Researcher: The target is the DNA repair protein RadC from Negativicutes: MKYVQRYDIRLVRDGRIAVDATPIIRTPQDTLPVLEPELSELAYERFIALALSTKNHVIAVLPVSSGSLNASIVHPRELFQRAILANCASLILAHNHPSGDPAPSPEDLALTRKLIDAGLLLDIPVLDHIVLGYGRYVSFKERGLL

The starting design is an antibody Fv: VH: QVQLKESGPGLVAPSQSLSITCTVSGFSLTDYSVNWVRQPPGKGLEWLGMILADGDTHYNSALKSRLSISKDNSKSQVFLKMNSLHTDDTARYYCARSYGRPLRYWGQGTTLTVSS VL: DIQMTQSPASLSASVGETVTITCRASGNVEAYLAWYQQKQGKSPQLLVYYVRFLKDGVPSRFSGSGSGTQYSLKINSLQPEDFGSYYCQHSRERPRTFGGGTKLEIK

Computed backbone of the complex, before any changes:
Amino acid sequence: MKYVQRYDIRLVRDGRIAVDATPIIRTPQDTLPVLEPELSELAYERFIALALSTKNHVIAVLPVSSGSLNASIVHPRELFQRAILANCASLILAHNHPSGDPAPSPEDLALTRKLIDAGLLLDIPVLDHIVLGYGRYVSFKERGLL
Amino acid sequence: QVQLKESGPGLVAPSQSLSITCTVSGFSLTDYSVNWVRQPPGKGLEWLGMILADGDTHYNSALKSRLSISKDNSKSQVFLKMNSLHTDDTARYYCARSYGRPLRYWGQGTTLTVSS
Amino acid sequence: DIQMTQSPASLSASVGETVTITCRASGNVEAYLAWYQQKQGKSPQLLVYYVRFLKDGVPSRFSGSGSGTQYSLKINSLQPEDFGSYYCQHSRERPRTFGGGTKLEIK
């Protein structure tokens, strides 16, 4: 008897984030109730995405990478396989700088452009990238960096 | 369900040391920071310090020389120690858990009286 | 260190009135500002965080506003259960200092 492998694909829920109300993202500040618990005060960089519905409700938090001391490489394949499986309409990217300075690095700029381009191709637009520092944040959209 | 409960000696003489224990349940101390706050009778809230998930500590600048915060992750306990007590240290002492930065969950507090 | 100056220290108002409590920071707190309510004999409870977000279960008659160094808590249509003390706190940096408090008494 011979066999052919049969596979299926699904997201695995690995936790939940407590919120007081379903976040609706209209401004970068609206992301703080989700982003601060996930990213603030870490000694290492973490890169996540917020999966949004067509009404800009946050329907999932998508962990993409968790580095030790350096910026982790975020691959479009890793991000968008999660986004497709989450069935989201759009994405907001976020990561922290353990240094406390939220100013985007050249690597952050290059990565964000790459992910925007992939999102346009897949019809899952990247609406913003939020960088958390110590006591403040930067929005790529507010800074005209998209 | 997240809960915090303070326990301490109640009454202590001046110049002695204080040790208050915060026992937590419903979360791991390896995941969340715990803060200490006190309130003298009839007065406002005073932030004393915090211990982060990784064990790093931060203190109120005015009290830093007298305060020590530590924890035992396996026992789910956070400890506040204060040396060289004055009658001004009479207060209700709270532990509270941060979430994102706000102090979202509070214990009932325990009263410390510093008196001869 | 950033100090928080809260005013008024006490306030009397009638049920149905609208009141505003203010909090001034000695430095920019970058919207990392929370409000707590403390009823007589109870622990403080979080009401508002990051300036304007209400904790679950807080009535919509509470609202926070402000930016930079100036922040306000507004209570519309005051109810009997709203009396107590109110404190602001910044979490921009450490130490995470509280304001001096406002005692709200219902006439």

How does it sit?

Modeller: All structures and binding effects here are predicted from computer-generated interfaces, not measured. Numbering is sequential along each chain, with antibody residues marked HC (heavy) or LC (light) and target residues unmarked.

LC Y32, LC Y49, LC Y50 and LC F53 lie against the target's helical stretch from Q29 to P37, while HC Y99 rests on A18 and P37. Salt bridges surround these rings: HC R104 with D20, LC R52 with D30, HC R101 with E36, and both LC R94 and LC R96 with E41. LC E30 and LC R92 meet the loop containing G135 and R136.

Researcher: With that as the parent sequence, what do HC R104K and LC F53E do together?

Modeller: They are predicted to destabilize the complex severely, leaving no reliable pose. In the parent sequence, the arginine pairs with D20 and the phenylalanine covers Q29, D30 and P33. Glutamate would replace that ring with a negative charge beside D30, a plausible penalty, but neither substitution is isolated.

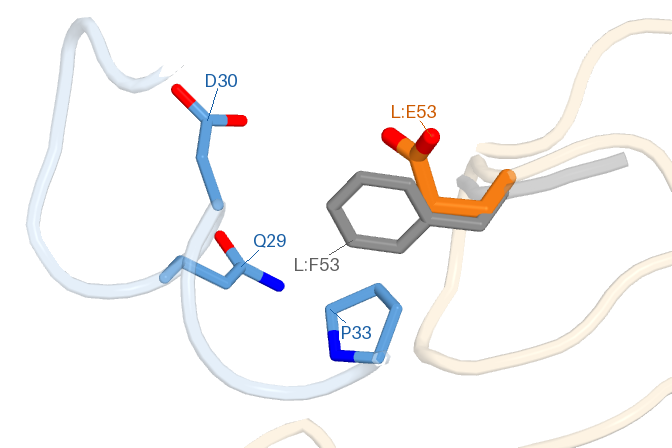
LC F53E is overlaid on the parent pose beside target Q29, D30 and P33, with the old side chain gray, the new orange and target residues blue. Dashes in these pictures mark polar contacts in a single prediction; the discussion ignores those that don't recur across predictions.

Researcher: What about LC R52K?

Modeller: It is predicted to be harmless, with no clear gain, so the parent sequence stays. Lysine keeps the D30 salt bridge but drops the hydrogen bond to Q29, while LC Y32 picks up L32 and LC R92 picks up R136. That hydrogen bond seems dispensable.

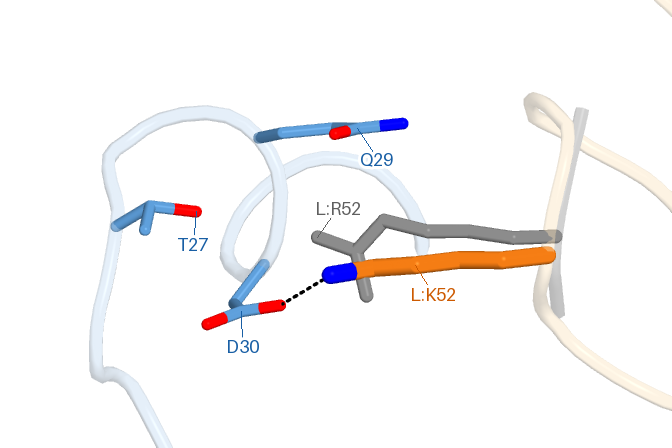
LC R52K is shown with target T27, Q29 and D30.

Researcher: And LC K55L?

Modeller: This variant comes out far behind in the prediction and cannot be placed with confidence. The lysine only grazes D20. Its charge may suit that acidic neighbor, but so little contact does not explain so large a loss.

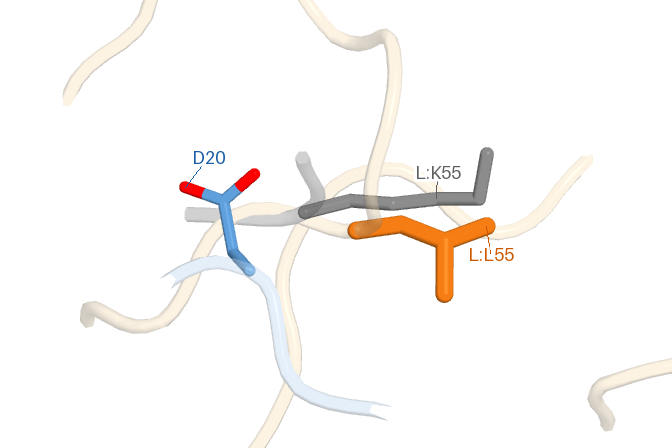
LC K55L is shown with target D20.

Researcher: How do LC Y50D and LC L54F fare together?

Modeller: The modelled interface deteriorates sharply, and no dependable pose emerges. LC Y50 normally lies across L32, P33 and E36, its backbone hydrogen-bonded to Q29, whereas LC L54 hardly reaches D20. Aspartate would remove ring packing and might repel E36, though the added phenylalanine could also contribute.

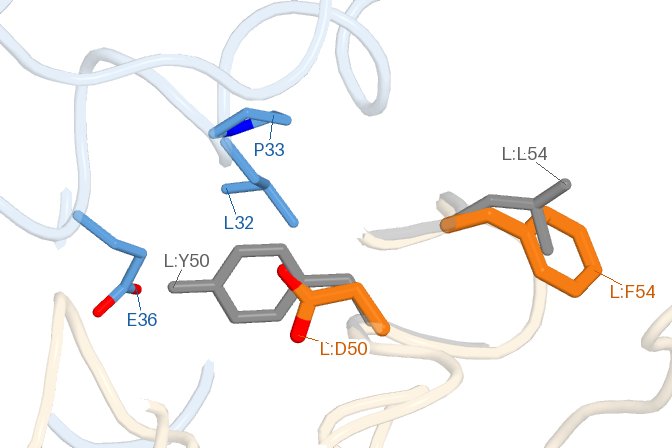
LC Y50D and LC L54F are overlaid on the parent pose beside target L32, P33 and E36.

Researcher: What does LC E30G do?

Modeller: It is predicted to stabilize the complex and joins the parent sequence. The glutamate in CDR-L1 rests against R136, while glycine makes no lasting contact. LC A31 now meets Q29 and LC R92 meets R136, though LC R52 loses its Q29 hydrogen bond. Removing an acid beside an arginine is not an obvious gain; perhaps glycine lets the neighbors settle closer.

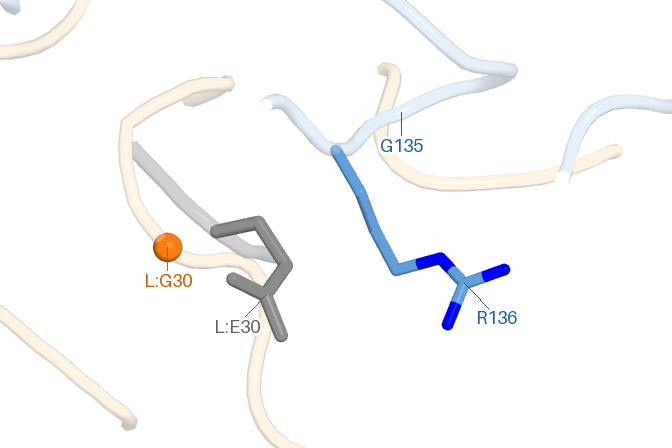
LC E30G is shown with target G135 and R136.

Researcher: On that background, what about HC R104Y?

Modeller: It is predicted to be tolerated, without benefit, and is not kept. Tyrosine trades the D20 salt bridge for a hydrogen bond and packing against the same aspartate, apparently an even exchange.

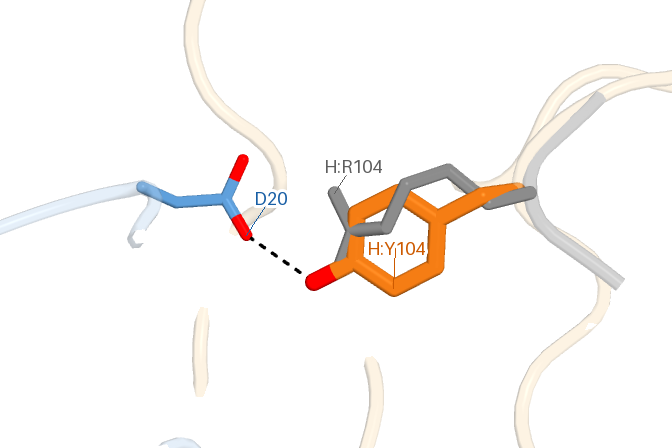
HC R104Y is shown with target D20.

Researcher: And HC D54Q?

Modeller: The variant comes out level in the prediction, so aspartate stays. This CDR-H2 position goes from brushing A43 to brushing E41, probably too peripheral for its charge to matter.

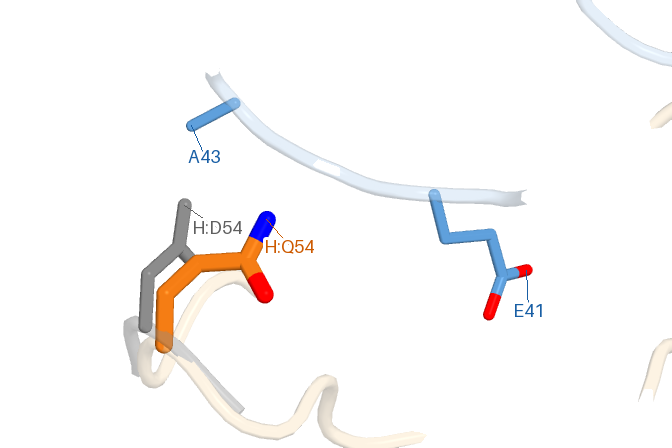
HC D54Q is shown with target E41 and A43.

Researcher: What happens with LC Y50R?

Modeller: It is predicted to be highly damaging, with no trustworthy pose. Arginine might seem a match for E36, but tyrosine also covers the nonpolar L32 and P33. Both variants that put a charge here fare badly, suggesting that this surface prefers a flat, neutral ring.

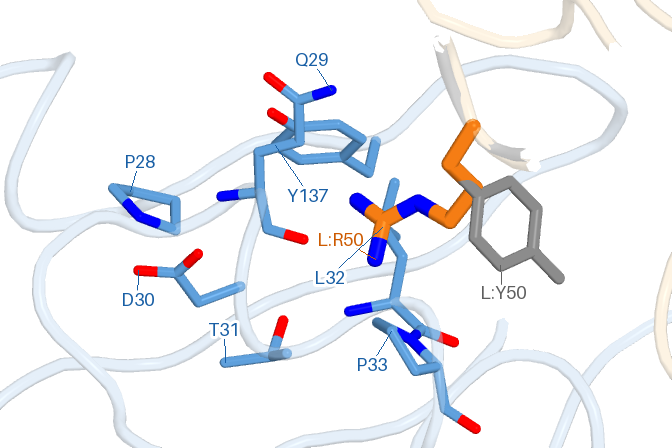
LC Y50R is overlaid on the parent pose near target residues including Q29, L32, P33 and Y137.

Researcher: What about HC D54E with HC G100K?

Modeller: The pair falls far behind in the prediction. HC E54 makes no stable contact, losing the faint one with A43. HC G100 only skirts E36, P37 and S40, whereas lysine presses against the first two and hydrogen-bonds to the S40 backbone. However, HC Y99 loses its packing and hydrogen bond at A18, and LC A31 leaves Q29. Added bulk may displace CDR-H3, though the two substitutions cannot be separated.

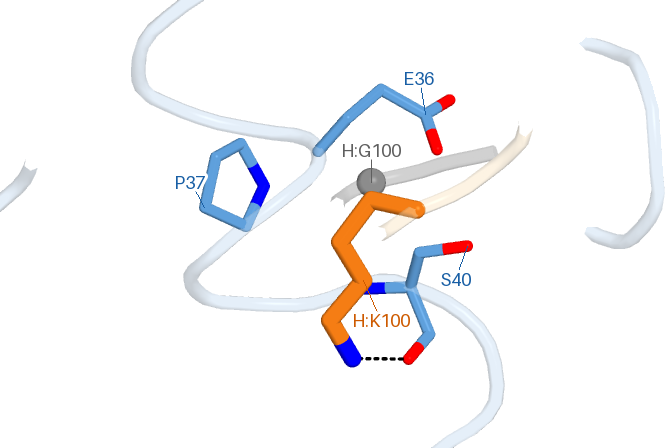
HC G100K is shown with target E36, P37 and S40.

Researcher: How does HC S33H fare?

Modeller: The modelled interface deteriorates greatly. Serine and histidine both make only marginal contact with E41 from CDR-H1. HC R101 gains a hydrogen bond to S40, but HC Y99 again loses its bond to the A18 backbone, which may therefore be an important anchor.

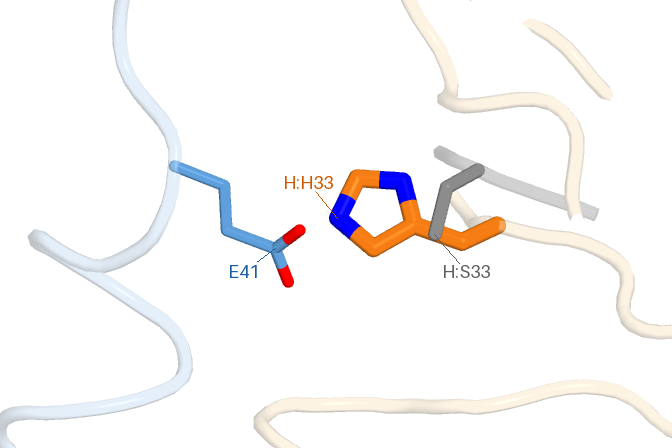
HC S33H is shown with target E41.

Researcher: And LC S91P?

Modeller: Proline is predicted to be harmless but no better, and is not adopted. Serine's glancing contacts with Y134 and G135 disappear, and LC R92 lets go of G135 and R136. A new hydrogen bond from HC R101 to the G133 backbone may compensate.

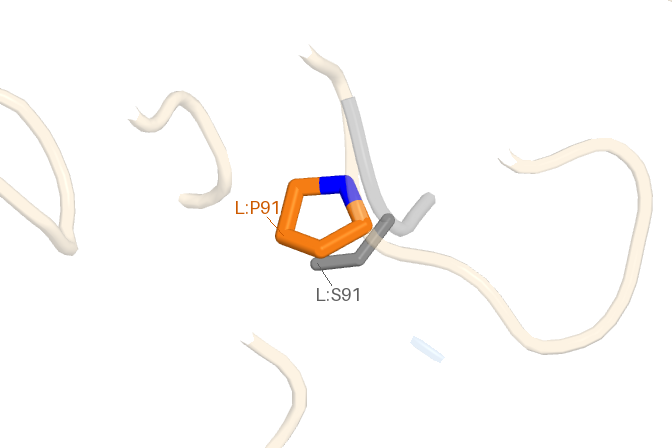
LC S91P is shown with no target residue near enough to draw.

Researcher: What does LC F53L do?

Modeller: It is predicted to be harmful, so phenylalanine stays. The ring spans Q29, D30 and P33, while leucine reaches only P33. Being hydrophobic seems insufficient here without the ring's breadth.

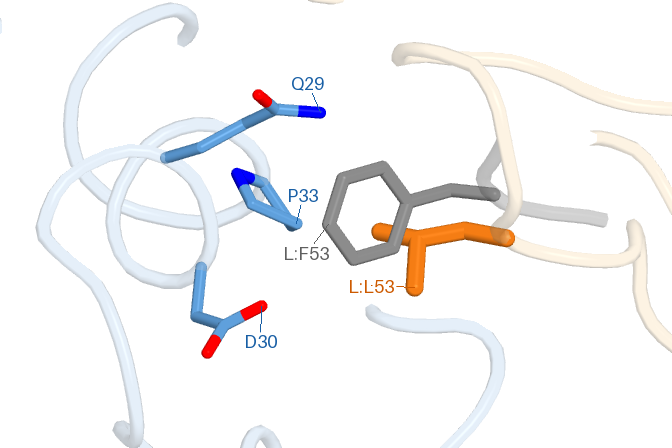
LC F53L is shown with target Q29, D30 and P33.

Researcher: What about HC D54G?

Modeller: The modelled interface holds steady, and the parent sequence is unchanged. Glycine gives up the faint contact with A43 at no evident cost, again suggesting a peripheral position.

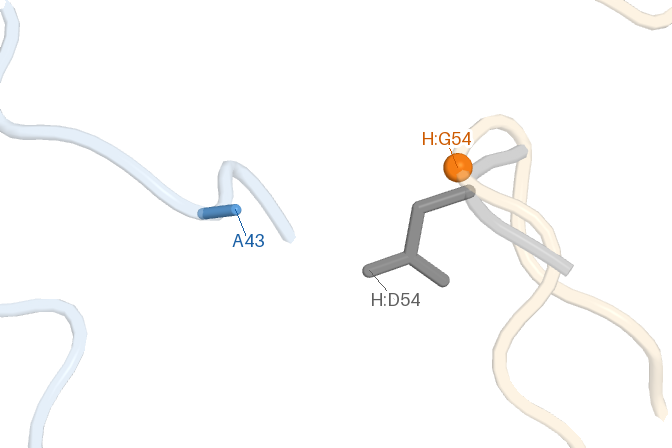
HC D54G is shown with target A43.

Researcher: And LC R52K combined with LC R92H?

Modeller: This variant comes out ahead in the prediction, and both substitutions are carried forward. Lysine preserves the D30 salt bridge. In CDR-L3, LC R92 holds a positive charge close to R136; histidine instead hydrogen-bonds to R136, still resting against it and bonding to the G135 backbone. HC R101 gains contacts with G133 and G135, and LC Y32 with Y137, while LC R96 loses its E41 salt bridge. Relief of repulsion is plausible, since LC R52K alone is neutral on the starting design, but histidine is never assessed alone.

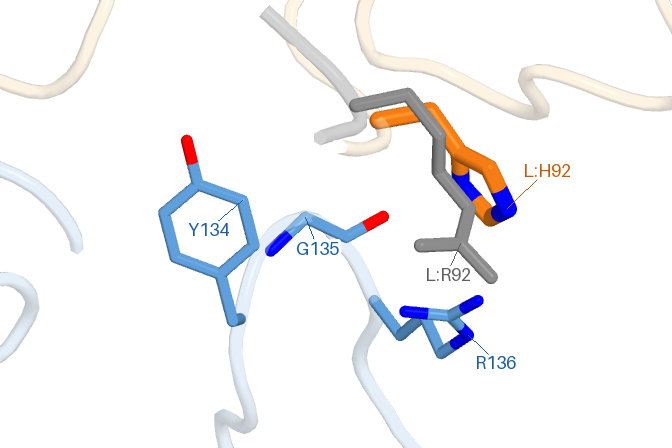
LC R92H is shown with target Y134, G135 and R136.

Researcher: What happens with HC R101L?

Modeller: The modelled interface improves, and leucine is kept. Arginine pairs with E36, contacts Y134 and G135, and hydrogen-bonds to the G133 backbone. Leucine instead nestles against S40, E41 and Y134. LC E93 gains a salt bridge with R136, while LC R94 loses a hydrogen bond to Y134. Compact nonpolar packing may outweigh a salt bridge here, since burying charged groups costs them their hydration.

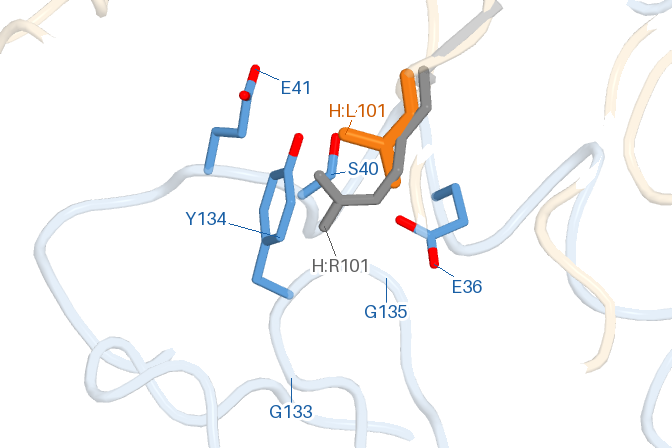
HC R101L is shown with target residues including E36, S40, E41 and Y134.

Researcher: Which design is best overall?

Modeller: The one carrying LC E30G, LC R52K, LC R92H and HC R101L. It has a confidently modelled interface and comes out far ahead of the start in the prediction.

Its sequence is: VH: QVQLKESGPGLVAPSQSLSITCTVSGFSLTDYSVNWVRQPPGKGLEWLGMILADGDTHYNSALKSRLSISKDNSKSQVFLKMNSLHTDDTARYYCARSYGLPLRYWGQGTTLTVSS VL: DIQMTQSPASLSASVGETVTITCRASGNVGAYLAWYQQKQGKSPQLLVYYVKFLKDGVPSRFSGSGSGTQYSLKINSLQPEDFGSYYCQHSHERPRTFGGGTKLEIK

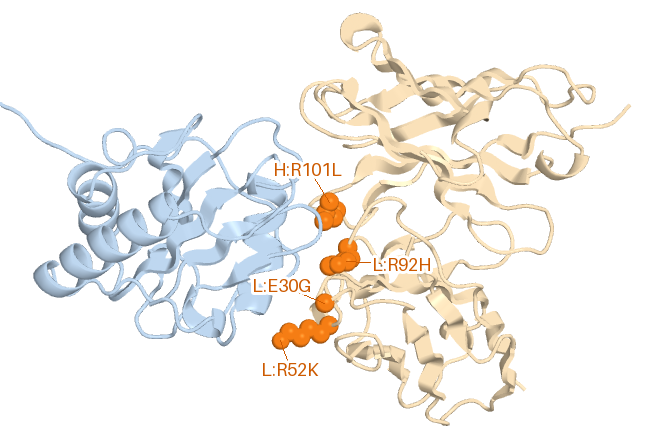
The final complex shows the target in pale blue, the binder in pale orange and side chains changed from the start as orange spheres.

Researcher: What does this target want from a binder?

Modeller: The predictions favor broad aromatic side chains against the helical surface around P33, especially LC Y50 and LC F53, flanked by LC Y32 and LC Y49. They also favor keeping HC Y99 bonded to the A18 backbone.

Around that core, the favored design meets target acids with complementary partners: arginine or tyrosine at HC 104 for D20, lysine or arginine at LC 52 for D30, and LC R94 for E41. It has glycine at LC 30, leucine at HC 101, and LC H92 and LC E93 facing R136, where another positive charge seems less suitable.

HC 54 tolerates glutamine or glycine. The predictions argue against a charge at LC 50, losing the ring at LC 53, leucine in place of LC K55, and added bulk at HC 33 or, less certainly, HC 100.